The target was a macro domain-containing protein from the TACK group.

Target sequence: MVQTRFKIGNVTVRLIQGDITEQDVDVIVNAANSYLKHGGGVALAIVRKGGEIIQKESDEWVKRNGPVPEGEVAVTTAGKLKAKYVVHAVGPKFGDPEGDVKLRNAIRNSILKAEELGQSSIALPAISTGIYGYPYERCAQIMADIVKELSPSLNNLKEIRVVLWGQEAFETFRRIFHEKLSGYTSSCD

Starting minibinder sequence: MTFEEKVKEAAKLVKEGNPKNAPKIFALAVQALKMVDISKEQRMKVIHAAEDFLEPWEFDESEWSPEDRRKHKEAKKEFLRQLKILWKAKQ

Folding the sequences together gives this model.
């Protein structure tokens, strides 16, 4: 049986097949583009369910700060979503020689931003696996590594959800997390 | 593939209208951008147009409103225009 839940330090890590916009967490991570133009995929779903205020705040952020570099994040409120914040993470394009570093940074900076905001829970999507072309397997490997690396040092975050829309993505993440996080499948919950 | 072949293939796939090609179309555009000496501003215009056209295909079209369909049609037109500008930039 392949596990969908892990405990690392005081953090519970869960794999969920579902809609990230329906997650009852403090922080939802968006798979964003550099200009925070939320036109498709997870980004459009977030604006549609959370409301236009998210896009408005995104536009203001870019006006003040310029486009979000790949590997970095921006923050908005979450509008009508159950979350308090949306962290807009900009991942790399597949084929970039620095892509894995940028993907690590996007995931790391998303988790650390939620920690900095004093929040207890975060939900992340499979960053860069849409039109940017990252294979699900490579994203899962990097996500597992970063979650394992950061979780022992987190004081505020108690739950990390990794939310995959489709069955292929979910099964790939489940297999890879089982392989890389096998030592953390304690029954202690 | 040459610069010209990448741009032509991207445009061809755009016109074929198969959402499954979205990552390939994006990859062709990004690869072509690496093969031409243009301003950062022009690179960003191509990337934005590609994202505006391709990102909506990550959603099932059955969920699109009439306004979504109209915006997607306009985004397709703009992305094809940017591909033409890109092709001419190396001539």
């Amino acid at each position: 049986m392949v596990q969908t839940r892990f405990k690392i330090g005081n953090v519970t890590v869960r794999l969920i097949q579902g809609d990230i916009t329906e997650q009852d967490v403090d922080v939802i991570v968006n798979a964003a583009n550099s200009y925070l133009k939320h036109g498709g995929g997870v980004a459009l779903a977030i604006v549609r369910k959370g409301g236009e205020i998210i896009q408005k705040e995104s536009d203001e952020w870019v006006k003040r700060n310029g486009p979000v570099p790949e590997g970095e994040v921006a923050v908005t409120t979450a509008g009508k979503l159950k979350a308090k914040y949306v962290v807009h993470a900009v991942g790399p394009k597949f084929g970039d020689p620095e892509g894995d570093v940028k993907l690590r940074n996007a995931i790391r900076n998303s988790i650390l931003k939620a920690e900095e905001l004093g929040q207890s829970s975060i939900a992340l999507p499979a960053i860069s696996t849409g039109i940017y072309g990252y294979p699900y397997e490579r994203c899962a490997q990097i996500m597992a590594d970063i979650v394992k690396e950061l979780s022992p040092s987190l004081n505020n975050l108690k739950e990390i959800r990794v939310v995959l829309w489709g069955q292929e993505a979910f099964e790939t993440f489940r297999r890879i997390f089982h392989e890389k996080l096998s030592g953390y499948t304690s029954s202690c919950d | 593939m040459t610069f010209e072949e990448k741009v032509k293939e991207a445009a061809k796939l755009v016109k074929e209208g198969n959402p499954k090609n979205a990552p390939k179309i994006f990859a062709l555009a990004v690869q072509a951008l690496k093969m031409v000496d243009i301003s950062k501003e022009q690179r960003m215009k191509v990337i934005h147009a590609a994202e505006d056209f391709l990102e909506p295909w990550e959603f099932d079209e059955s969920e699109w409103s009439p306004e979504d369909r109209r915006k997607h049609k306009e985004a397709k037109k703009e992305f094809l225009r940017q591909l033409k500008i890109l092709w001419k930039a190396k001539q």

All structures and binding outcomes described here were predicted by computation, and none was measured.

The first design changed binder Glu63 to Gln and ranked about level with the start, which remained the working design. This loop glutamate had no steady partner, and glutamine only grazed target Arg48, suggesting that the charge mattered little.

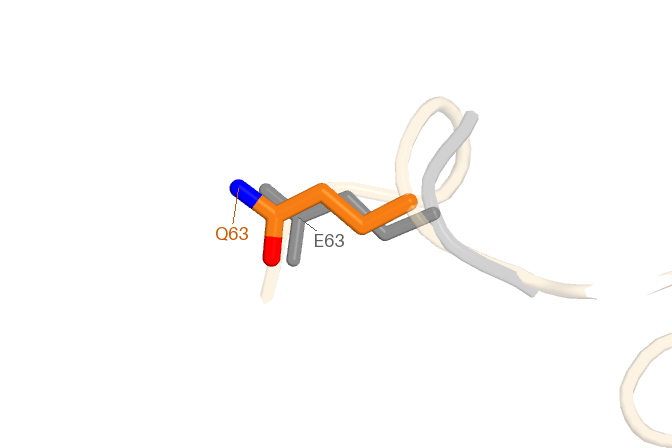
Binder Glu63 to Gln, with the old side chain gray and the new one orange; target residues, blue in close-ups, are too distant to be drawn here. Here and below, any dashes link polar atoms that lie close in one sampled model; the text follows the consensus of the predictions, so the two can differ.

Changing binder Pro56 to Asp, in helix 3, gave a predicted loss. Proline had brushed target Gly39 and Gly40, and the variant could not be placed reliably. A carboxylate may be poorly suited to these glycines, which offer no countercharge.

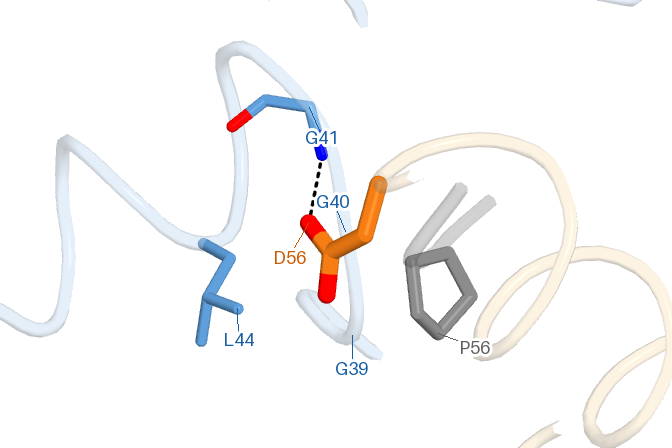
Binder Pro56 to Asp, with target Gly39, Gly40, Gly41 and Leu44.

The edit of Glu51 to His, in the same binder helix, made a poorer predicted binder. Glutamate had rested against target Asn33 and hydrogen-bonded to target Tyr132. The variant's binding position was uncertain, but a ring may be unable to reproduce that bond's geometry.

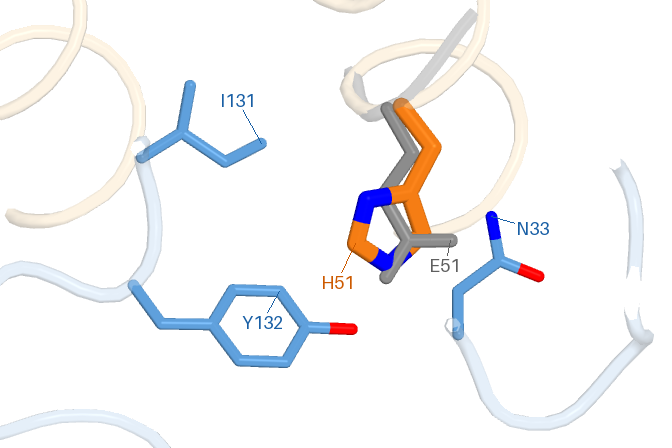
Binder Glu51 to His, overlaid on the working design's pose, with target Asn33, Ile131 and Tyr132.

Binder Phe26 to Tyr, combined with Glu51 to Thr, ranked far lower. From helix 2, Phe26 had lain against target Lys93, Ile131 and Tyr132. An added hydroxyl there or the shorter reach of threonine could have been responsible, but no dependable complex emerged and neither edit was tested alone.

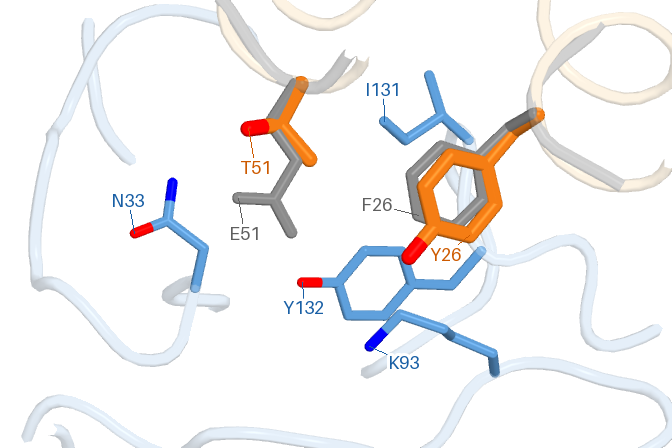
Binder Phe26 to Tyr and Glu51 to Thr, overlaid on the working design's pose, with target Asn33, Lys93, Ile131 and Tyr132.

In helix 3, binder Glu55 to Pro was predicted to destabilize the complex. Glutamate had hydrogen-bonded to target Asn33 and contacted target Gly40 and Ile131. Proline cannot make that side-chain bond and tends to distort helices, both plausible causes, although its own contacts remained unresolved.

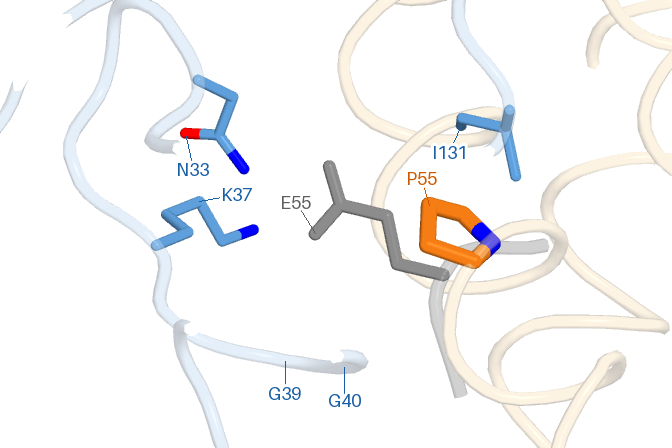
Binder Glu55 to Pro, overlaid on the working design's pose, with target Asn33, Gly40 and Ile131.

A design pairing binder Ile47 to Leu with Glu51 to Asp showed a large predicted loss and had no reliable placement. Ile47, also in helix 3, had made no steady target contact. Suspicion therefore fell on aspartate, perhaps too short to reach target Tyr132, though leucine could not be cleared.

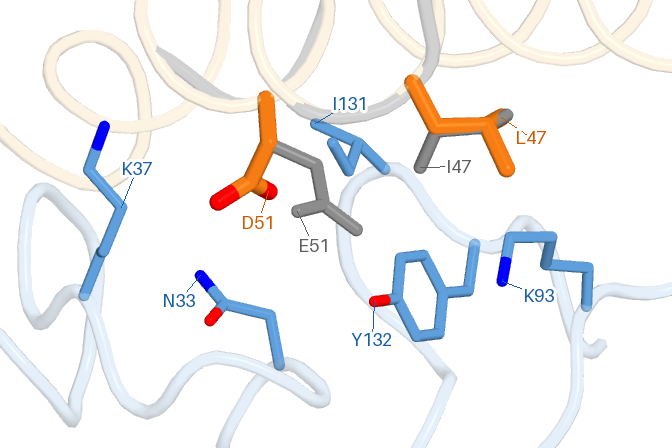
Binder Ile47 to Leu and Glu51 to Asp, overlaid on the working design's pose, with target Asn33, Ile131 and Tyr132.

With binder Leu54 changed to Val, the design underperformed badly in silico. This helix 3 leucine had made a hydrophobic contact with target Ile131. Valine branches close to the backbone and may have fitted awkwardly, but the modelled complex was too uncertain to show this.

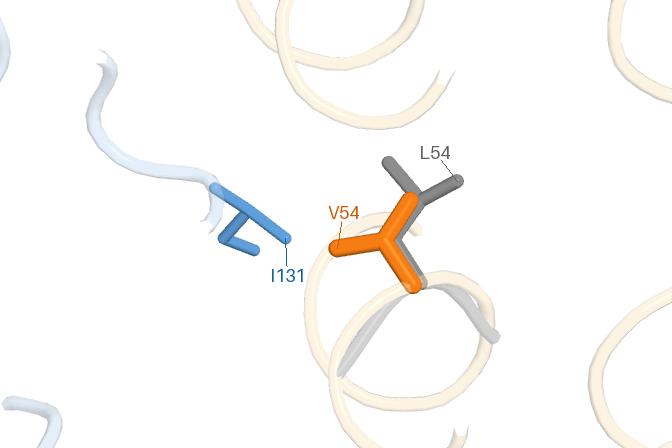
Binder Leu54 to Val, overlaid on the working design's pose, with target Ile131.

Changing binder His48 to Phe left the ranking essentially unchanged, and the edit was not kept. Both rings reached from helix 3 to target Tyr35, and phenylalanine also met target Lys37. Meanwhile, binder Glu51 gained contact with target Ile131 and took over the hydrogen bond to target Asn33 from binder Glu55. The rearrangement brought no evident advantage.

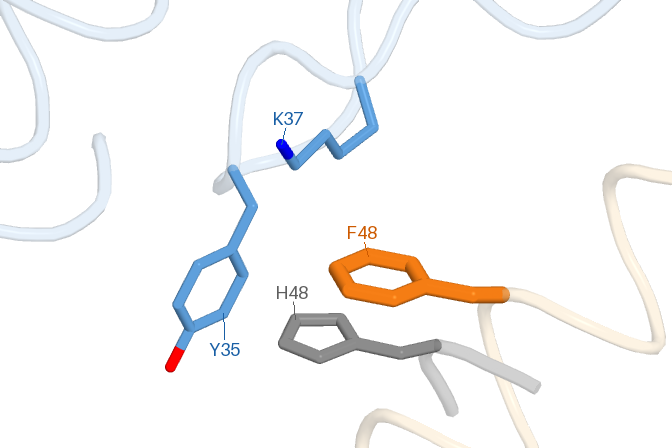
Binder His48 to Phe, with target Tyr35 and Lys37.

Binder Glu58 to Ser, at the end of helix 3, was predicted to be about neutral. Glutamate had contacted target Gly41, Gly130 and Ile131, hydrogen-bonding to the Ile131 backbone. Serine bonded to the Gly41 backbone instead, which may have compensated. The start remained the working design.

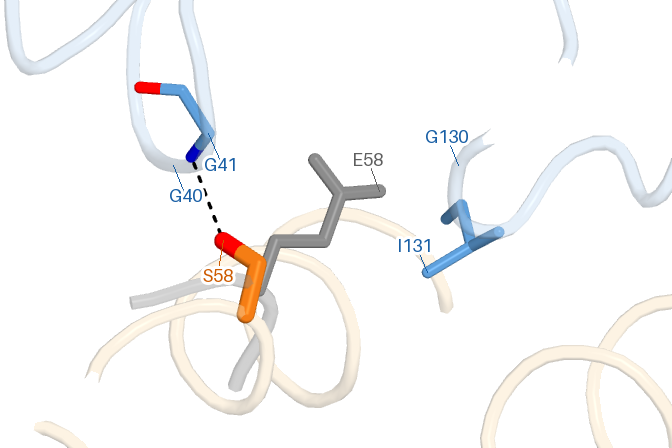
Binder Glu58 to Ser, with target Gly40, Gly41, Gly130 and Ile131.

Two edits in binder helix 2, Ala22 to Tyr and Phe26 to Leu, made a much poorer predicted binder. Alanine had only skimmed target Ile131, while phenylalanine had covered it along with target Lys93 and Tyr132. Without a trustworthy structure or separate edits, crowding by tyrosine and loss of the phenyl ring both remained possible causes.

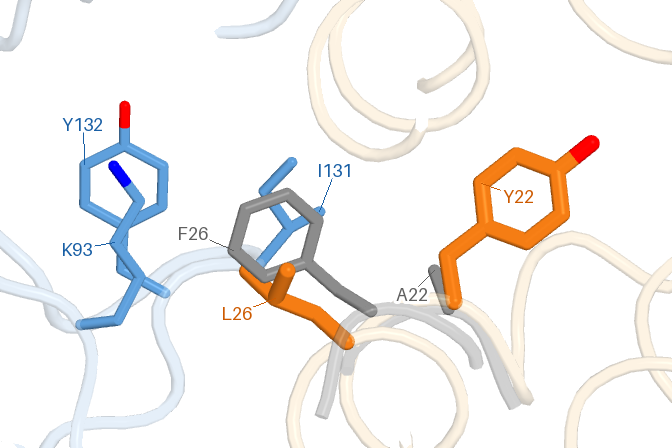
Binder Ala22 to Tyr and Phe26 to Leu, with target Lys93, Ile131 and Tyr132.

Binder Asp52 to Met in helix 3, together with Asp68 to Glu in helix 4, gave a predicted gain, and this became the working design. Methionine replaced a salt bridge to target Lys37 with packing, which lysine's long hydrocarbon stem allows. Glu68 kept the salt bridge to target Arg48 using a longer side chain.

Elsewhere, binder Lys34 gained a hydrogen bond to the backbone of target Gly95, binder Met44 reached target Pro67, and binder His48 met target Lys37. Binder Val30 lost contact with target Lys93. The interface seemed to have resettled, and neither edit could be credited alone.

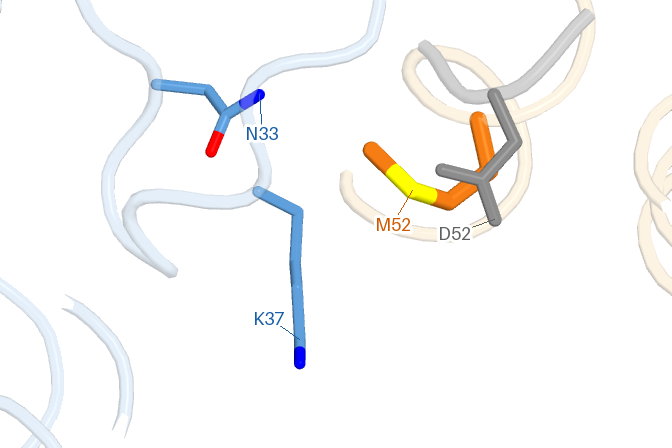
Binder Asp52 to Met, with target Asn33 and Lys37.

On this background, binder Pro56 to Phe ranked lower. The large ring made only the same glancing contact with target Gly39 and Gly40, so the contacts did not explain the loss. Since aspartate had also fared worse, proline's compact, rigid shape may matter here.

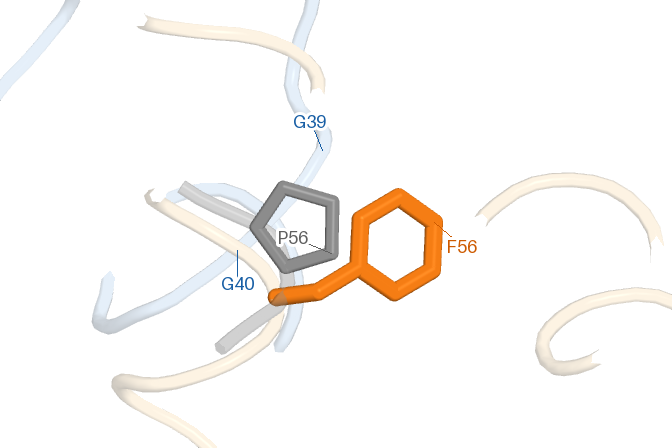
Binder Pro56 to Phe, with target Gly39 and Gly40.

The edit of binder Glu55 to Met was predicted to destabilize the complex greatly. Methionine lay against target Gly40, Ile131 and Tyr132, and its backbone hydrogen-bonded to that of target Gly41. These contacts apparently could not replace glutamate's charge and its bond to target Asn33.

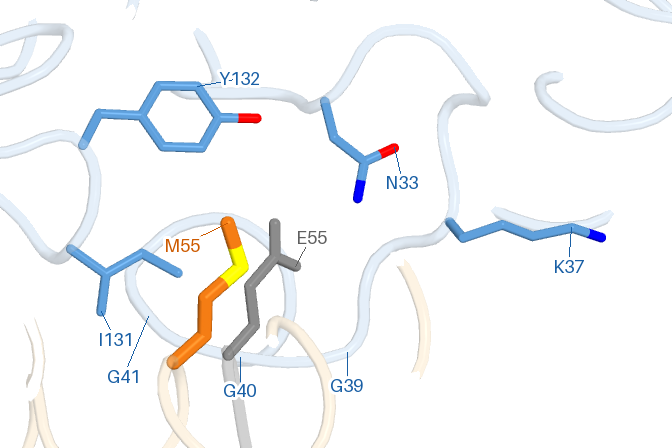
Binder Glu55 to Met, with target Asn33, Gly40, Gly41, Ile131 and Tyr132.

Changing binder Glu55 to Leu produced a large predicted loss. Leucine retained contact with target Ile131 but had no polar group for target Asn33, again suggesting that hydrophobic packing was insufficient at this position.

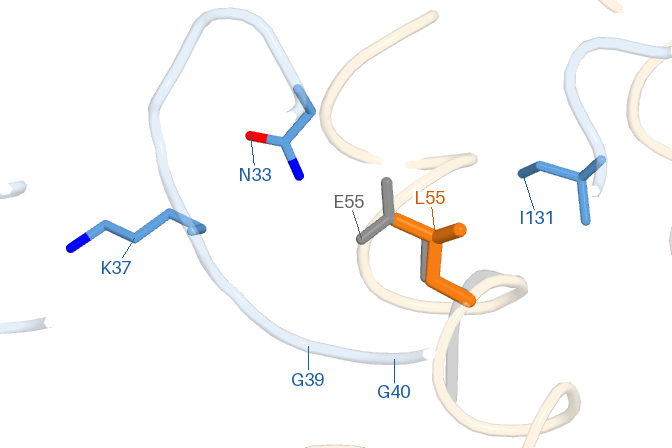
Binder Glu55 to Leu, with target Asn33, Gly40 and Ile131.

Binder Phe59 to Met, in the loop after helix 3, outperformed the working design in silico and was carried forward. Phenylalanine had contacted target Gly41, Leu44, Ala45 and Arg48, whereas methionine settled against Gly41 alone. The shrinking contact did not explain the gain, though a flexible chain may be easier to accommodate here than a ring.

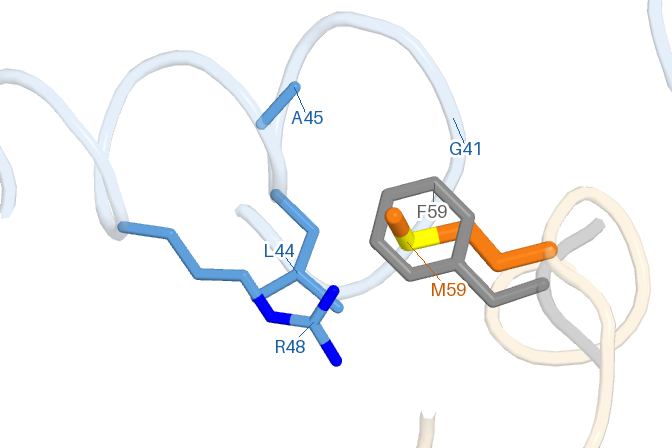
Binder Phe59 to Met, with target Gly41, Leu44, Ala45 and Arg48.

With binder Glu55 changed to Gln, the design was a poorer predicted binder. Glutamine preserved both the hydrogen bond to target Asn33 and the contact with target Ile131. Its similar shape pointed to a role for the negative charge that the contacts alone did not reveal.

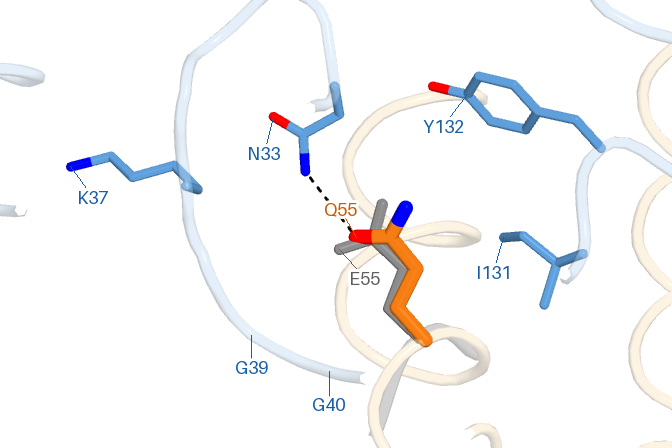
Binder Glu55 to Gln, with target Asn33, Lys37 and Ile131.

In helix 2, binder Pro23 to Lys was predicted to stabilize the complex and joined the working design. Proline had lightly touched target Ile131, and lysine made similarly faint contact with target Thr129, Gly130 and Ile131. Such contacts explained little; removing a proline may instead have eased the helix that carries binder Phe26.

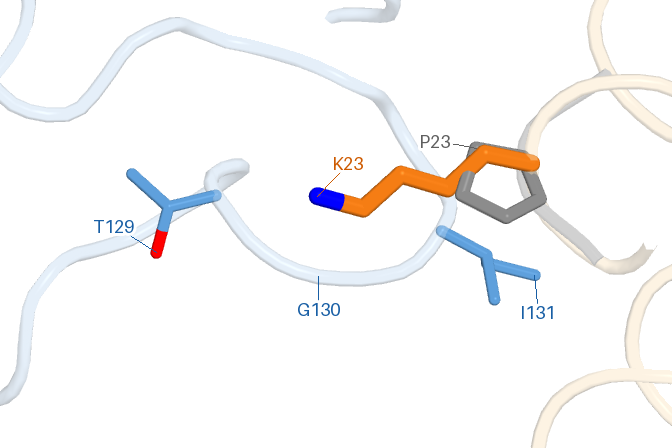
Binder Pro23 to Lys, with target Thr129, Gly130 and Ile131.

Combining binder Lys34 to Arg in helix 2 with Leu54 to Gly gave no clear predicted change, and neither edit was kept. Arginine leaned on target Gly95 in place of lysine's hydrogen bond, while glycine scarcely reached target Ile131. Lost packing alone therefore seemed unlikely to explain the earlier valine result, although the background now differed and arginine might have offset a cost.

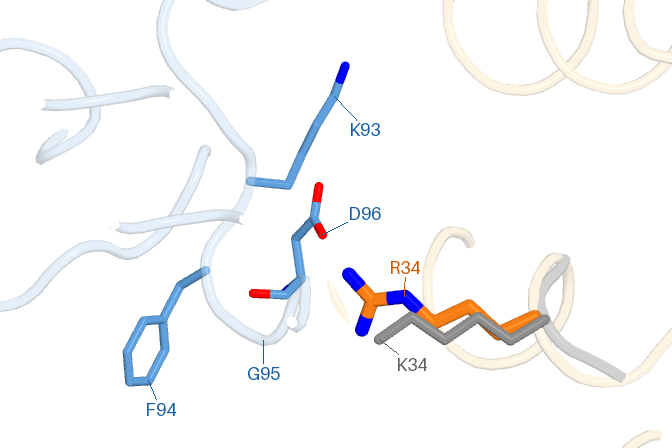
Binder Lys34 to Arg, with target Lys93, Phe94, Gly95 and Asp96.

The best design carried Pro23 to Lys, Asp52 to Met, Phe59 to Met and Asp68 to Glu. It ranked far higher than the start, and its interface was predicted with confidence.

Final minibinder sequence: MTFEEKVKEAAKLVKEGNPKNAKKIFALAVQALKMVDISKEQRMKVIHAAEMFLEPWEMDESEWSPEERRKHKEAKKEFLRQLKILWKAKQ

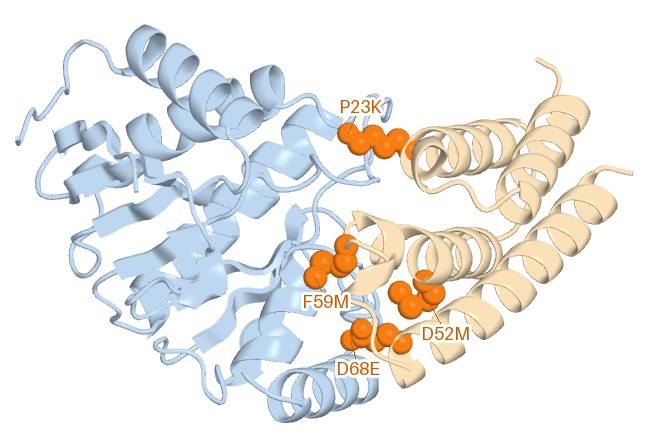
The whole final complex, with the target pale blue, the binder pale orange and side chains that differ from the start as orange spheres.

Overall, the predictions favored a binder that laid helix 3 along the target's loops, with glutamate at positions 51 and 55 hydrogen-bonding to target Tyr132 and Asn33, respectively. Beside them, aromatic binder Phe26 covered target Lys93, Ile131 and Tyr132, and binder Leu54 met Ile131. Binder Met44 and a ring at position 48 lay against target Tyr35, while either glutamate or serine at position 58 could bond to the target backbone.

The predictions also favored flexible methionine at binder position 59, which in the final complex contacted target Gly40, Gly41 and Leu44, and lysine over proline at binder position 23. Binder Met52 against target Lys37 and binder Glu68 opposite target Arg48 were favored as a pair. The changes to avoid, as modelled, were replacing binder Glu51 or Glu55, especially the latter with methionine or leucine, putting valine at 54, and putting aspartate or phenylalanine at 56. Replacing Phe26 also looked risky, though it was tested only alongside other edits.